A minibinder against the adapter protein ClpS

The target was ClpS from Alkalispirochaeta, an adapter protein that delivers substrates to the ATP-dependent Clp protease. The binding site lay mainly on a helix near the N-terminus, the loop following it, and a second helix much further along the chain.

Target sequence: MGRTESPDRAVDRAIRELVQEPKRYRVILHNDNYTTMDFVVEVLRLVFHKSPVESHAIMMKIHKTGQGIVGVYSYDIAATRAARTRSLAKEGGYPLKCTIEEVS

Starting binder, 92 residues: SEGLPLTEEQIDILANFYKRNPEYGLAYAIHQLKKAGVSLRALARLVKRLIRDMGKEEFKRKFSAPIEYYGIPDELLDPDADLDALAARFAR

Predicted starting complex, target first:
């Protein structure tokens, strides 16, 4: 069935899509020349609840490869943790970049 | 110019759905509706409807993302705010 979309129909389509199975999002930390390794480990422990060993391993991957996947979550959790990371980085004076992206 | 409105029927559908299914994620809903072109004012109306229906404490308990991460200016979320009077300030 073809659709001649009014604004209400475009929004109705978006609403129908919202009831589908929720998508997952990966959170990514990006390397830079100013954020300390200790701060990255602190974020991984405090915001992402990683063990000390796992935090160090992820931090080293970010340092060596330019970025690292921290975890995969619902959008609400991913967006919240990314926002908290950015807030902590701002408070600490670091330019640490944290992004999220859809897995599927 | 400021984005698409939500009709009262659409707000009813969304509010009833998320009250019954908070695990689907209200921040996600806001993100997807923004991508579809829905205005911040309309999104604020939806959020305020949910807060009015549930109360502040149940809203905070049921939805995992804190409201400050929705990307909606706090002034639009004030329960006493006149969203029509504020529209010109946030139309950009």
């Amino acid at each position: 069935m073809g659709r001649t979309e009014s604004p209400d129909r475009a929004v109705d389509r978006a609403i129908r899509e919202l009831v589908q199975e929720p998508k997952r999002y990966r959170v990514i930390l990006h390397n830079d020349n100013y954020t300390t390794m200790d701060f990255v480990v602190e974020v991984l422990r405090l915001v992402f609840h990683k063990s000390p060993v796992e935090s160090h391993a992820i931090m080293m991957k970010i340092h060596k490869t330019g970025q690292g996947i921290v975890g995969v979550y619902s959008y609400d959790i991913a967006a919240t943790r990314a926002a908290r990371t950015r807030s902590l980085a701002k408070e600490g004076g670091y330019p640490l970049k944290c992004t999220i992206e859809e897995v599927s | 110019s400021e984005g698409l409105p939500l009709t009262e029927e659409q707000i009813d559908i969304l509010a009833n759905f998320y009250k019954r299914n908070p695990e689907y994620g209200l921040a996600y809903a806001i993100h997807q509706l923004k991508k579809a072109g829905v205005s911040l004012r309309a999104l604020a109306r939806l959020v305020k409807r949910l807060i009015r229906d549930m109360g502040k404490e149940e809203f905070k308990r049921k939805f995992s993302a804190p409201i400050e991460y929705y990307g909606i200016p706090d002034e639009l979320l004030d329960p006493d705010a006149d969203l029509d009077a504020l529209a010109a300030r946030f139309a950009r």

All structures and outcomes here came from prediction rather than measurement, and real binding may differ.

In the starting model, the binder's first two helices lay against the target's Ile15, Leu18 and Val19, and the beginning of binder helix 2 met target Tyr75 and Asp76. Each new design was made from the best so far, called the working design, and compared with it.

1. Ile13Met/Tyr18Trp/Leu33Pro came out far behind in the prediction and was dropped. Binder Ile13 and Tyr18 had only grazed target Ile15 and Leu18, respectively, while binder Leu33 had packed against Leu18. The new design could not be placed on the target with confidence. Proline within helix 2 was a natural suspect, since it lacks the amide hydrogen a helix needs, but the three substitutions could not be separated.

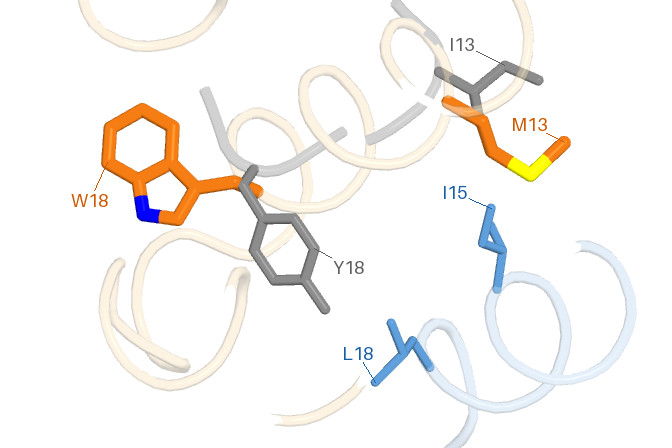
Ile13Met and Tyr18Trp laid onto the earlier pose near target Ile15 and Leu18, with old side chains gray, new ones orange and target residues blue. Only one of the repeated predictions is pictured each time, with dashes for its possible hydrogen bonds; the text follows the consensus of the predictions, so the two can differ.

2. Phe17Met lowered predicted affinity, so the starting design stayed. In binder helix 1, the phenylalanine had rested on target Val19; methionine kept that contact and also reached Leu18. The contacts did not explain the decline, though a flexible chain may cost more to hold in place than a ring.

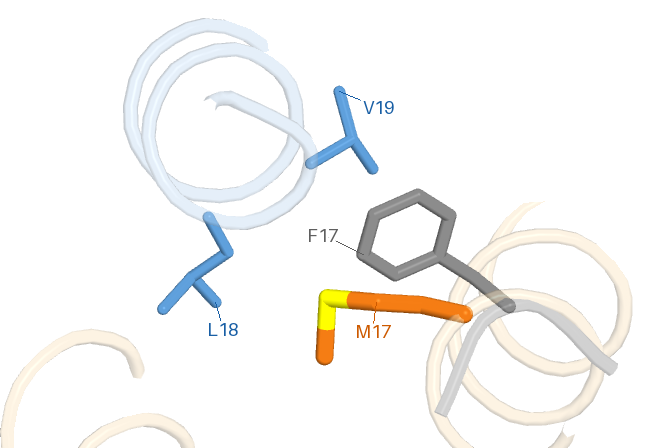
Phe17Met near target Leu18 and Val19, with the old binder laid onto the new pose.

3. With Gln32Asn, computed binding went up, and this became the working design. Both amides packed against target Leu18 from helix 2, so the visible gains lay nearby. Binder Ala27 now packed on target Asp76, and binder Tyr28 gained packing on Pro22 and a hydrogen bond to the Lys23 backbone. The shorter side chain may have let this end of the helix settle more closely.

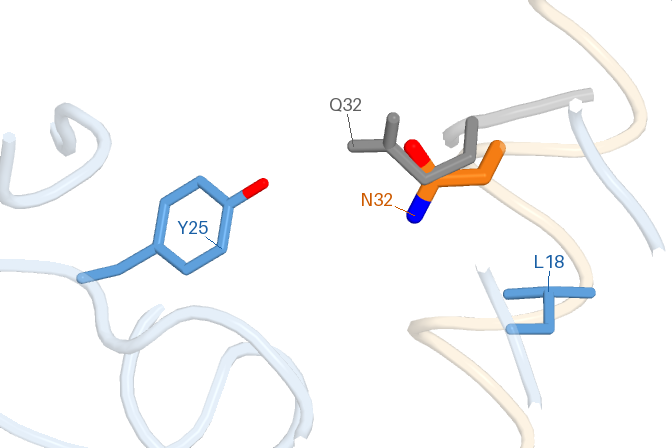
Gln32Asn beside target Leu18 and Tyr25.

4. Leu4Asn/Tyr28Asp/Tyr69His was far inferior by the score and was not kept. Binder Leu4, in the N-terminal loop, had covered target Pro7 and Val11, whereas asparagine only brushed Pro7. Binder Tyr28 had lain among Leu18, Pro22, Tyr25 and Tyr75. Aspartate still touched both tyrosines and hydrogen-bonded to Tyr25, but lost Leu18, Pro22 and the bonds to Lys23 and Asp76. In helix 4, histidine gave up the packing of Tyr69 on target Thr80 and Ala83. Each substitution removed nonpolar surface, so any of them could have contributed.

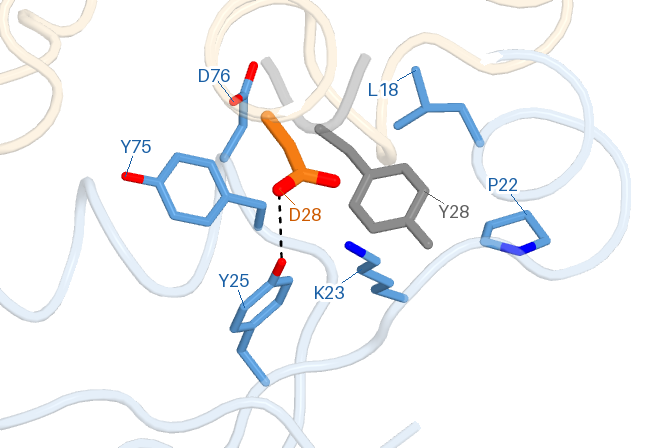
Tyr28Asp among target Leu18, Pro22, Lys23, Tyr25, Tyr75 and Asp76.

5. Pro66Ala raised predicted affinity by a large margin and was carried forward. The proline in binder helix 4 had packed on target Thr80, while alanine made only a glancing contact with Asp76. Its neighbors gained instead: the backbone of binder Ala65 hydrogen-bonded to Thr80, and binder Glu68 packed on Thr80 and formed a salt bridge with Arg84. Removing the rigid ring probably let the helix sit better against the target.

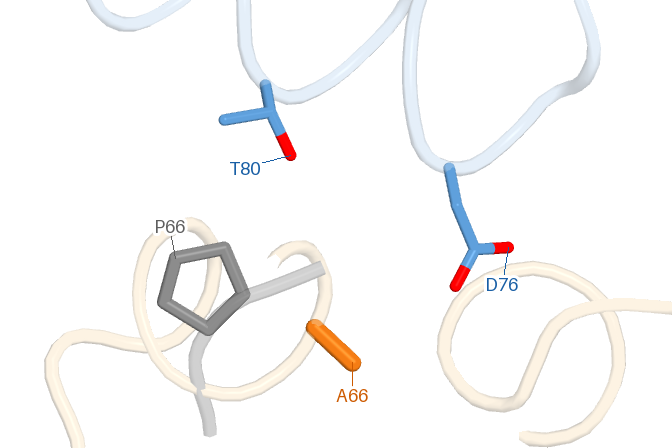
Pro66Ala next to target Asp76 and Thr80.

6. Tyr28Glu sent computed binding sharply down, and the tyrosine was retained. Glutamate preserved the hydrogen bonds to the target's Lys23 backbone and Asp76, along with packing on Tyr75, but no longer packed on Leu18, Pro22, Lys23 or Tyr25. The hydrogen bonds alone were evidently not enough. As with aspartate, a smaller, charged side chain seemed a poor match for a largely nonpolar pocket near the acidic Asp76.

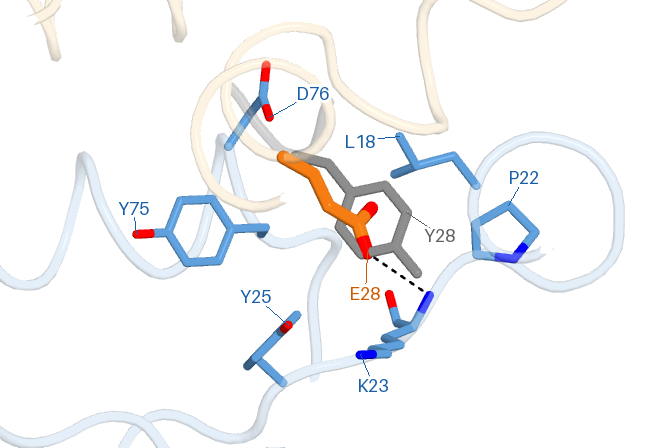
Tyr28Glu with target Leu18, Pro22, Lys23, Tyr25, Tyr75 and Asp76.

7. Ala27Leu came out about level in the prediction and was not adopted. Like alanine, leucine packed on target Tyr75 and Asp76 and bonded to Asp76 through its backbone. Binder Tyr28 lost its Pro22 contact and Lys23 hydrogen bond, and binder Tyr69 left Thr80, without an apparent net cost. Extra bulk was tolerated here but reached no new partner.

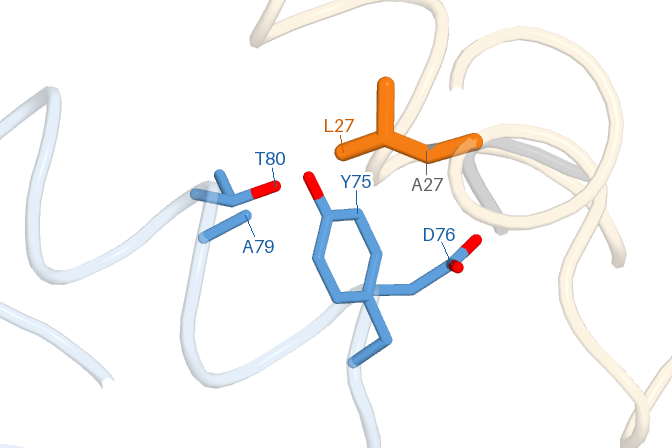
Ala27Leu near target Tyr75, Asp76, Ala79 and Thr80.

8. Leu4Lys left predicted affinity essentially unchanged, so leucine stayed. Lysine lost target Pro7 but still packed on Val11, presumably through the hydrocarbon part of its side chain. This loop position appeared undemanding, at least toward a long side chain.

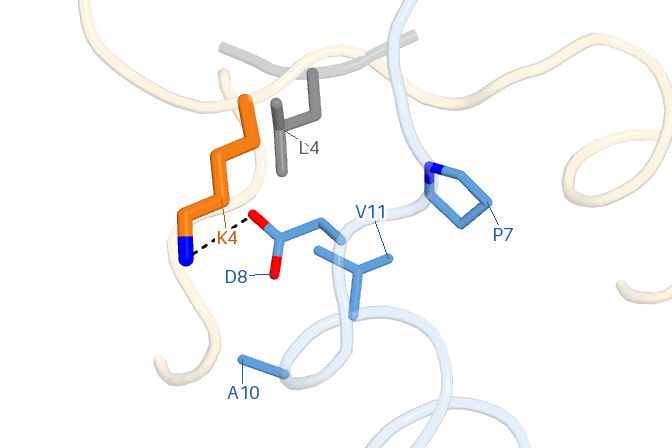
Leu4Lys beside target Pro7, Asp8, Ala10 and Val11.

9. Phe17Tyr/Tyr28Leu/Asn32Tyr fell far behind in the prediction and was discarded. Binder Tyr17 kept target Val19 and added a hydrogen bond to the Gln20 backbone, and binder Tyr32 added Glu17 to the existing Leu18 contact. Leu28 held on to Leu18, Tyr25, Tyr75 and Asp76 but lost Pro22 and Lys23. The missing aromatic ring was a plausible cause, given the other replacements at 28, although bulk at 32 or the hydroxyl at 17 could also have mattered.

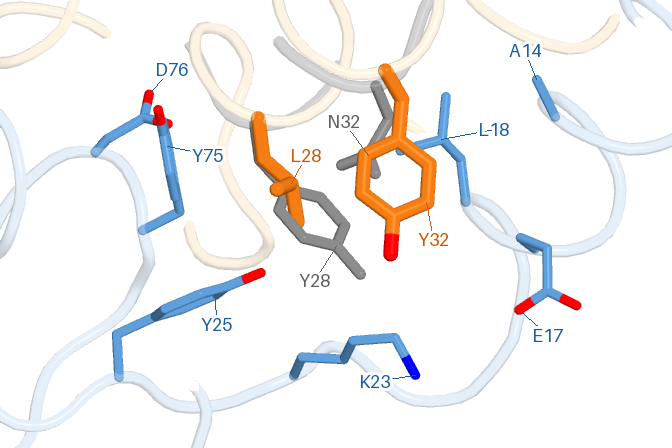
Tyr28Leu and Asn32Tyr with target Ala14, Glu17, Leu18, Lys23, Tyr25, Tyr75 and Asp76.

10. For Gly25Ser/His31Arg/Leu40Gly, predicted affinity fell steeply, and the working design stood. Binder Gly25, just before helix 2, had lightly touched target Asp76, and binder His31 had packed on and hydrogen-bonded to Tyr75. Neither replacement kept a steady contact. Position 40 made none before or after, though glycine could have destabilized helix 3. The binder shifted, and the backbone bonds from its Leu26 and Ala27 to Asp76 were lost.

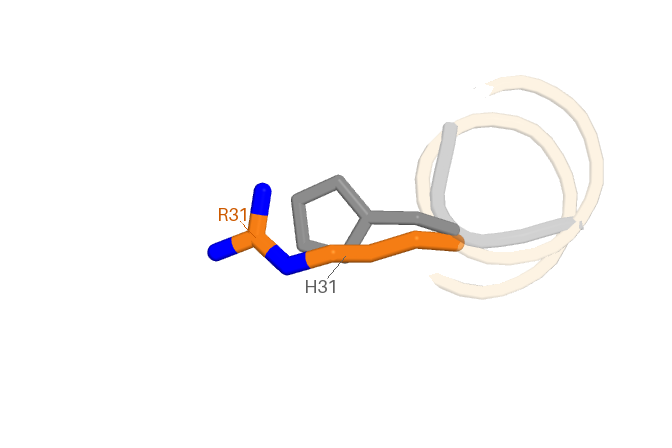
His31Arg with the old binder laid onto the new pose and no target residue near enough to draw.

11. Leu14Phe proved much inferior by the score and was set aside. Leucine in binder helix 1 had packed on target Ile15, whereas phenylalanine lay against Leu18 instead. Binder Tyr18 also gained contacts with Leu18, and binder Tyr24 with Gln20, but these did not compensate. The ring may have been too large for the space beside Ile15.

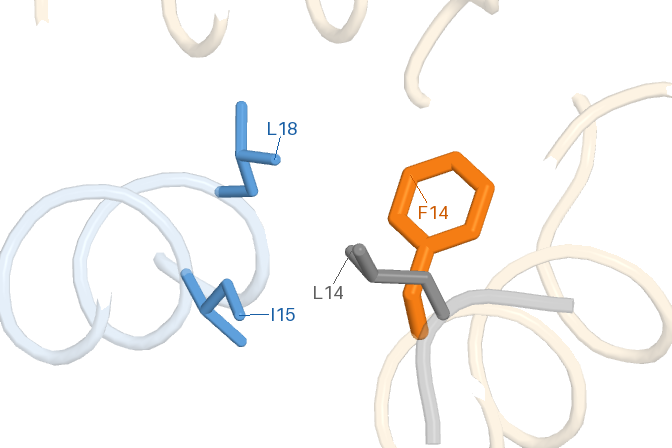
Leu14Phe near target Ile15 and Leu18.

12. Computed binding dropped heavily with Leu33Trp, which was also rejected. Leucine had packed on target Leu18, and with tryptophan no reliable binding arrangement emerged. The same had happened in the design containing Pro33, suggesting that this position needed a helix-compatible side chain of about leucine's size.

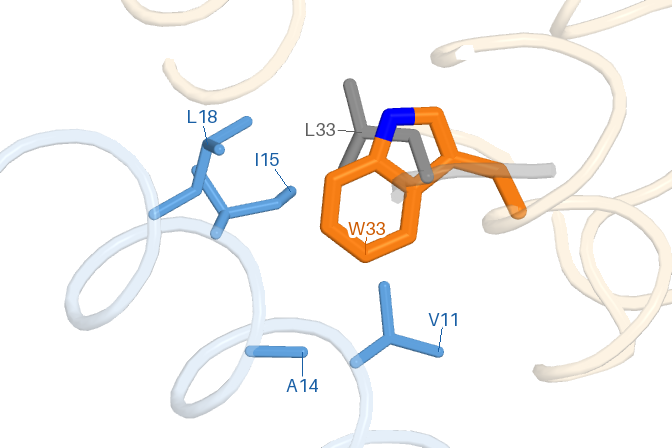
Leu33Trp with target Val11, Ala14, Ile15 and Leu18.

13. Leu26His put the design far behind in the prediction, so Leu26 remained. At the start of helix 2, this binder residue had engaged target Asp76 through its backbone, and the histidine design had no dependable pose. Histidine could make the same bond, so the contacts did not account for the loss. The leucine side chain may have supported the binder's own fold.

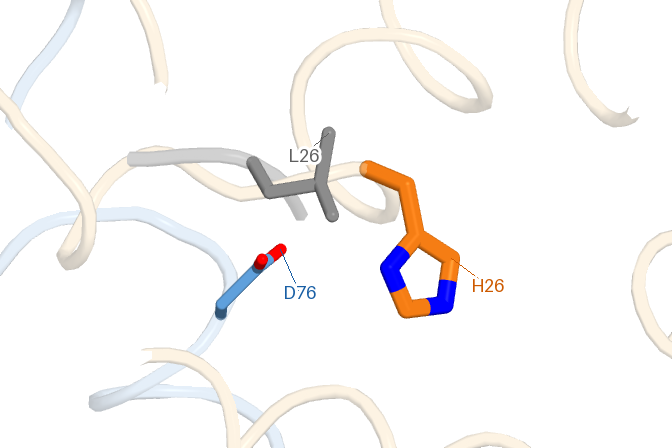
Leu26His beside target Asp76.

14. Gly25Ser alone caused a large fall in predicted affinity and was not kept. The light contact with target Asp76 vanished and the binder shifted again, losing the Leu26 backbone bond to Asp76, the packing of Ala27 on Tyr75 and that of Leu4 on Val11. Glycine can adopt backbone angles that are costly for other residues, and the turn into helix 2 may have depended on this. Serine could thus have been enough to explain design 10, leaving the effects of its other substitutions unknown.

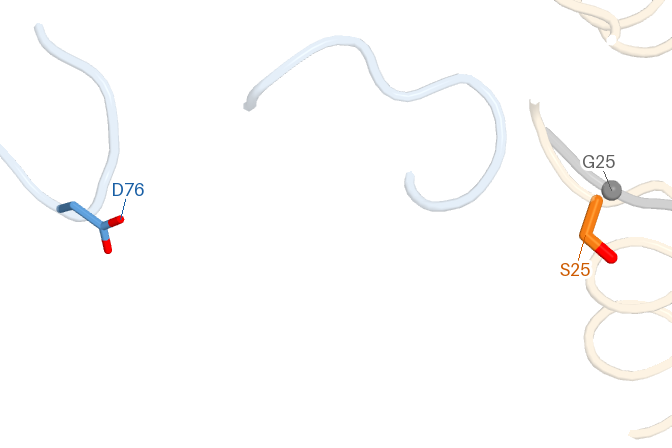
Gly25Ser near target Asp76.

15. Phe17His/Met54Leu/Ala65Leu came out ahead in the prediction and became the working design. Binder His17 packed on target Val19 as phenylalanine had, and position 54, in helix 3, had no steady target contact either way. Leu65 kept alanine's packing on Asp76 and backbone bond to Thr80, and added packing on Ile77 and Thr80. Binder Ala29 lost Leu18, and binder Tyr69 lost Thr80. The added nonpolar contact at 65 was the likeliest source of the gain, but it was not tested alone.

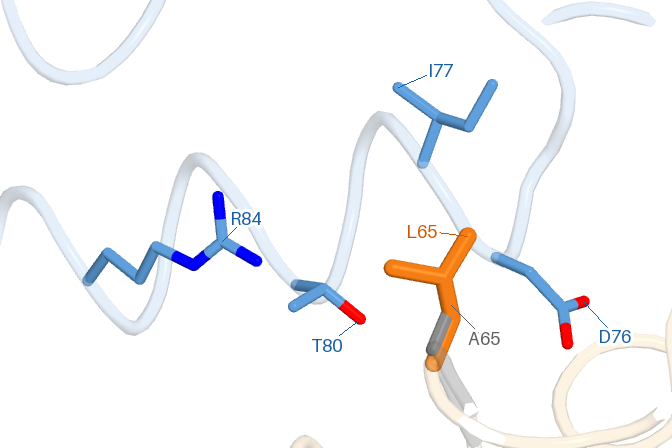
Ala65Leu with target Asp76, Ile77, Thr80 and Arg84.

16. Tyr69Leu made little difference to computed binding, and tyrosine was kept. The ring in helix 4 had spanned target Ala79 and Ala83, while leucine reached only Ala79. The Ala83 contact apparently contributed little.

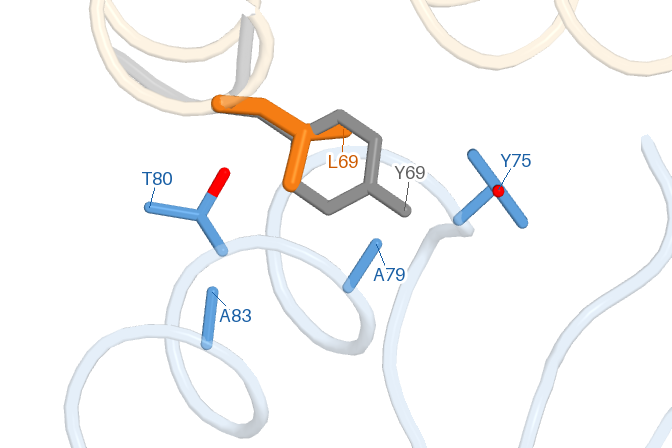
Tyr69Leu near target Tyr75, Ala79, Thr80 and Ala83.

The best design overall was design 15, carrying Phe17His/Gln32Asn/Met54Leu/Ala65Leu/Pro66Ala. It came out far ahead of the starting binder in the prediction, and its interface was modelled with confidence.

Final sequence: SEGLPLTEEQIDILANHYKRNPEYGLAYAIHNLKKAGVSLRALARLVKRLIRDLGKEEFKRKFSLAIEYYGIPDELLDPDADLDALAARFAR

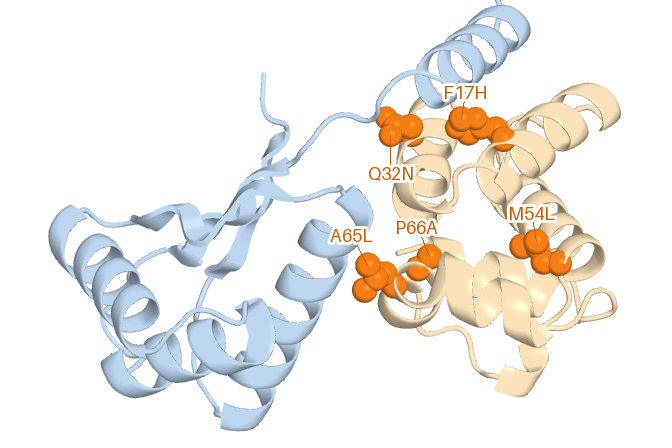
The final complex, with the target pale blue, the binder pale orange and side chains that differ from the start as orange spheres.

The predictions favored a binder anchored by the start of helix 2, with Gly25 in the turn, leucine at 26, and the backbone of residues 26 to 28 hydrogen-bonded to target Asp76. Tyrosine suited binder position 28, filling the pocket formed by target Leu18, Pro22, Tyr25 and Tyr75; every design with an acid or leucine there fared much worse. Against target Ile15 and Leu18, moderate size was preferred, with leucine at binder 14 and 33 and asparagine at 32, while large rings at 14 or 33 were heavily penalized. Facing Val19, the better designs had phenylalanine or histidine at 17 rather than methionine. In helix 4, the predictions favored alanine over proline at 66, with Glu68 paired to target Arg84, and probably a nonpolar side chain at 65 to cover Ile77 and Thr80. Binder positions 4, 27 and 69 each accepted a substitution with little predicted effect.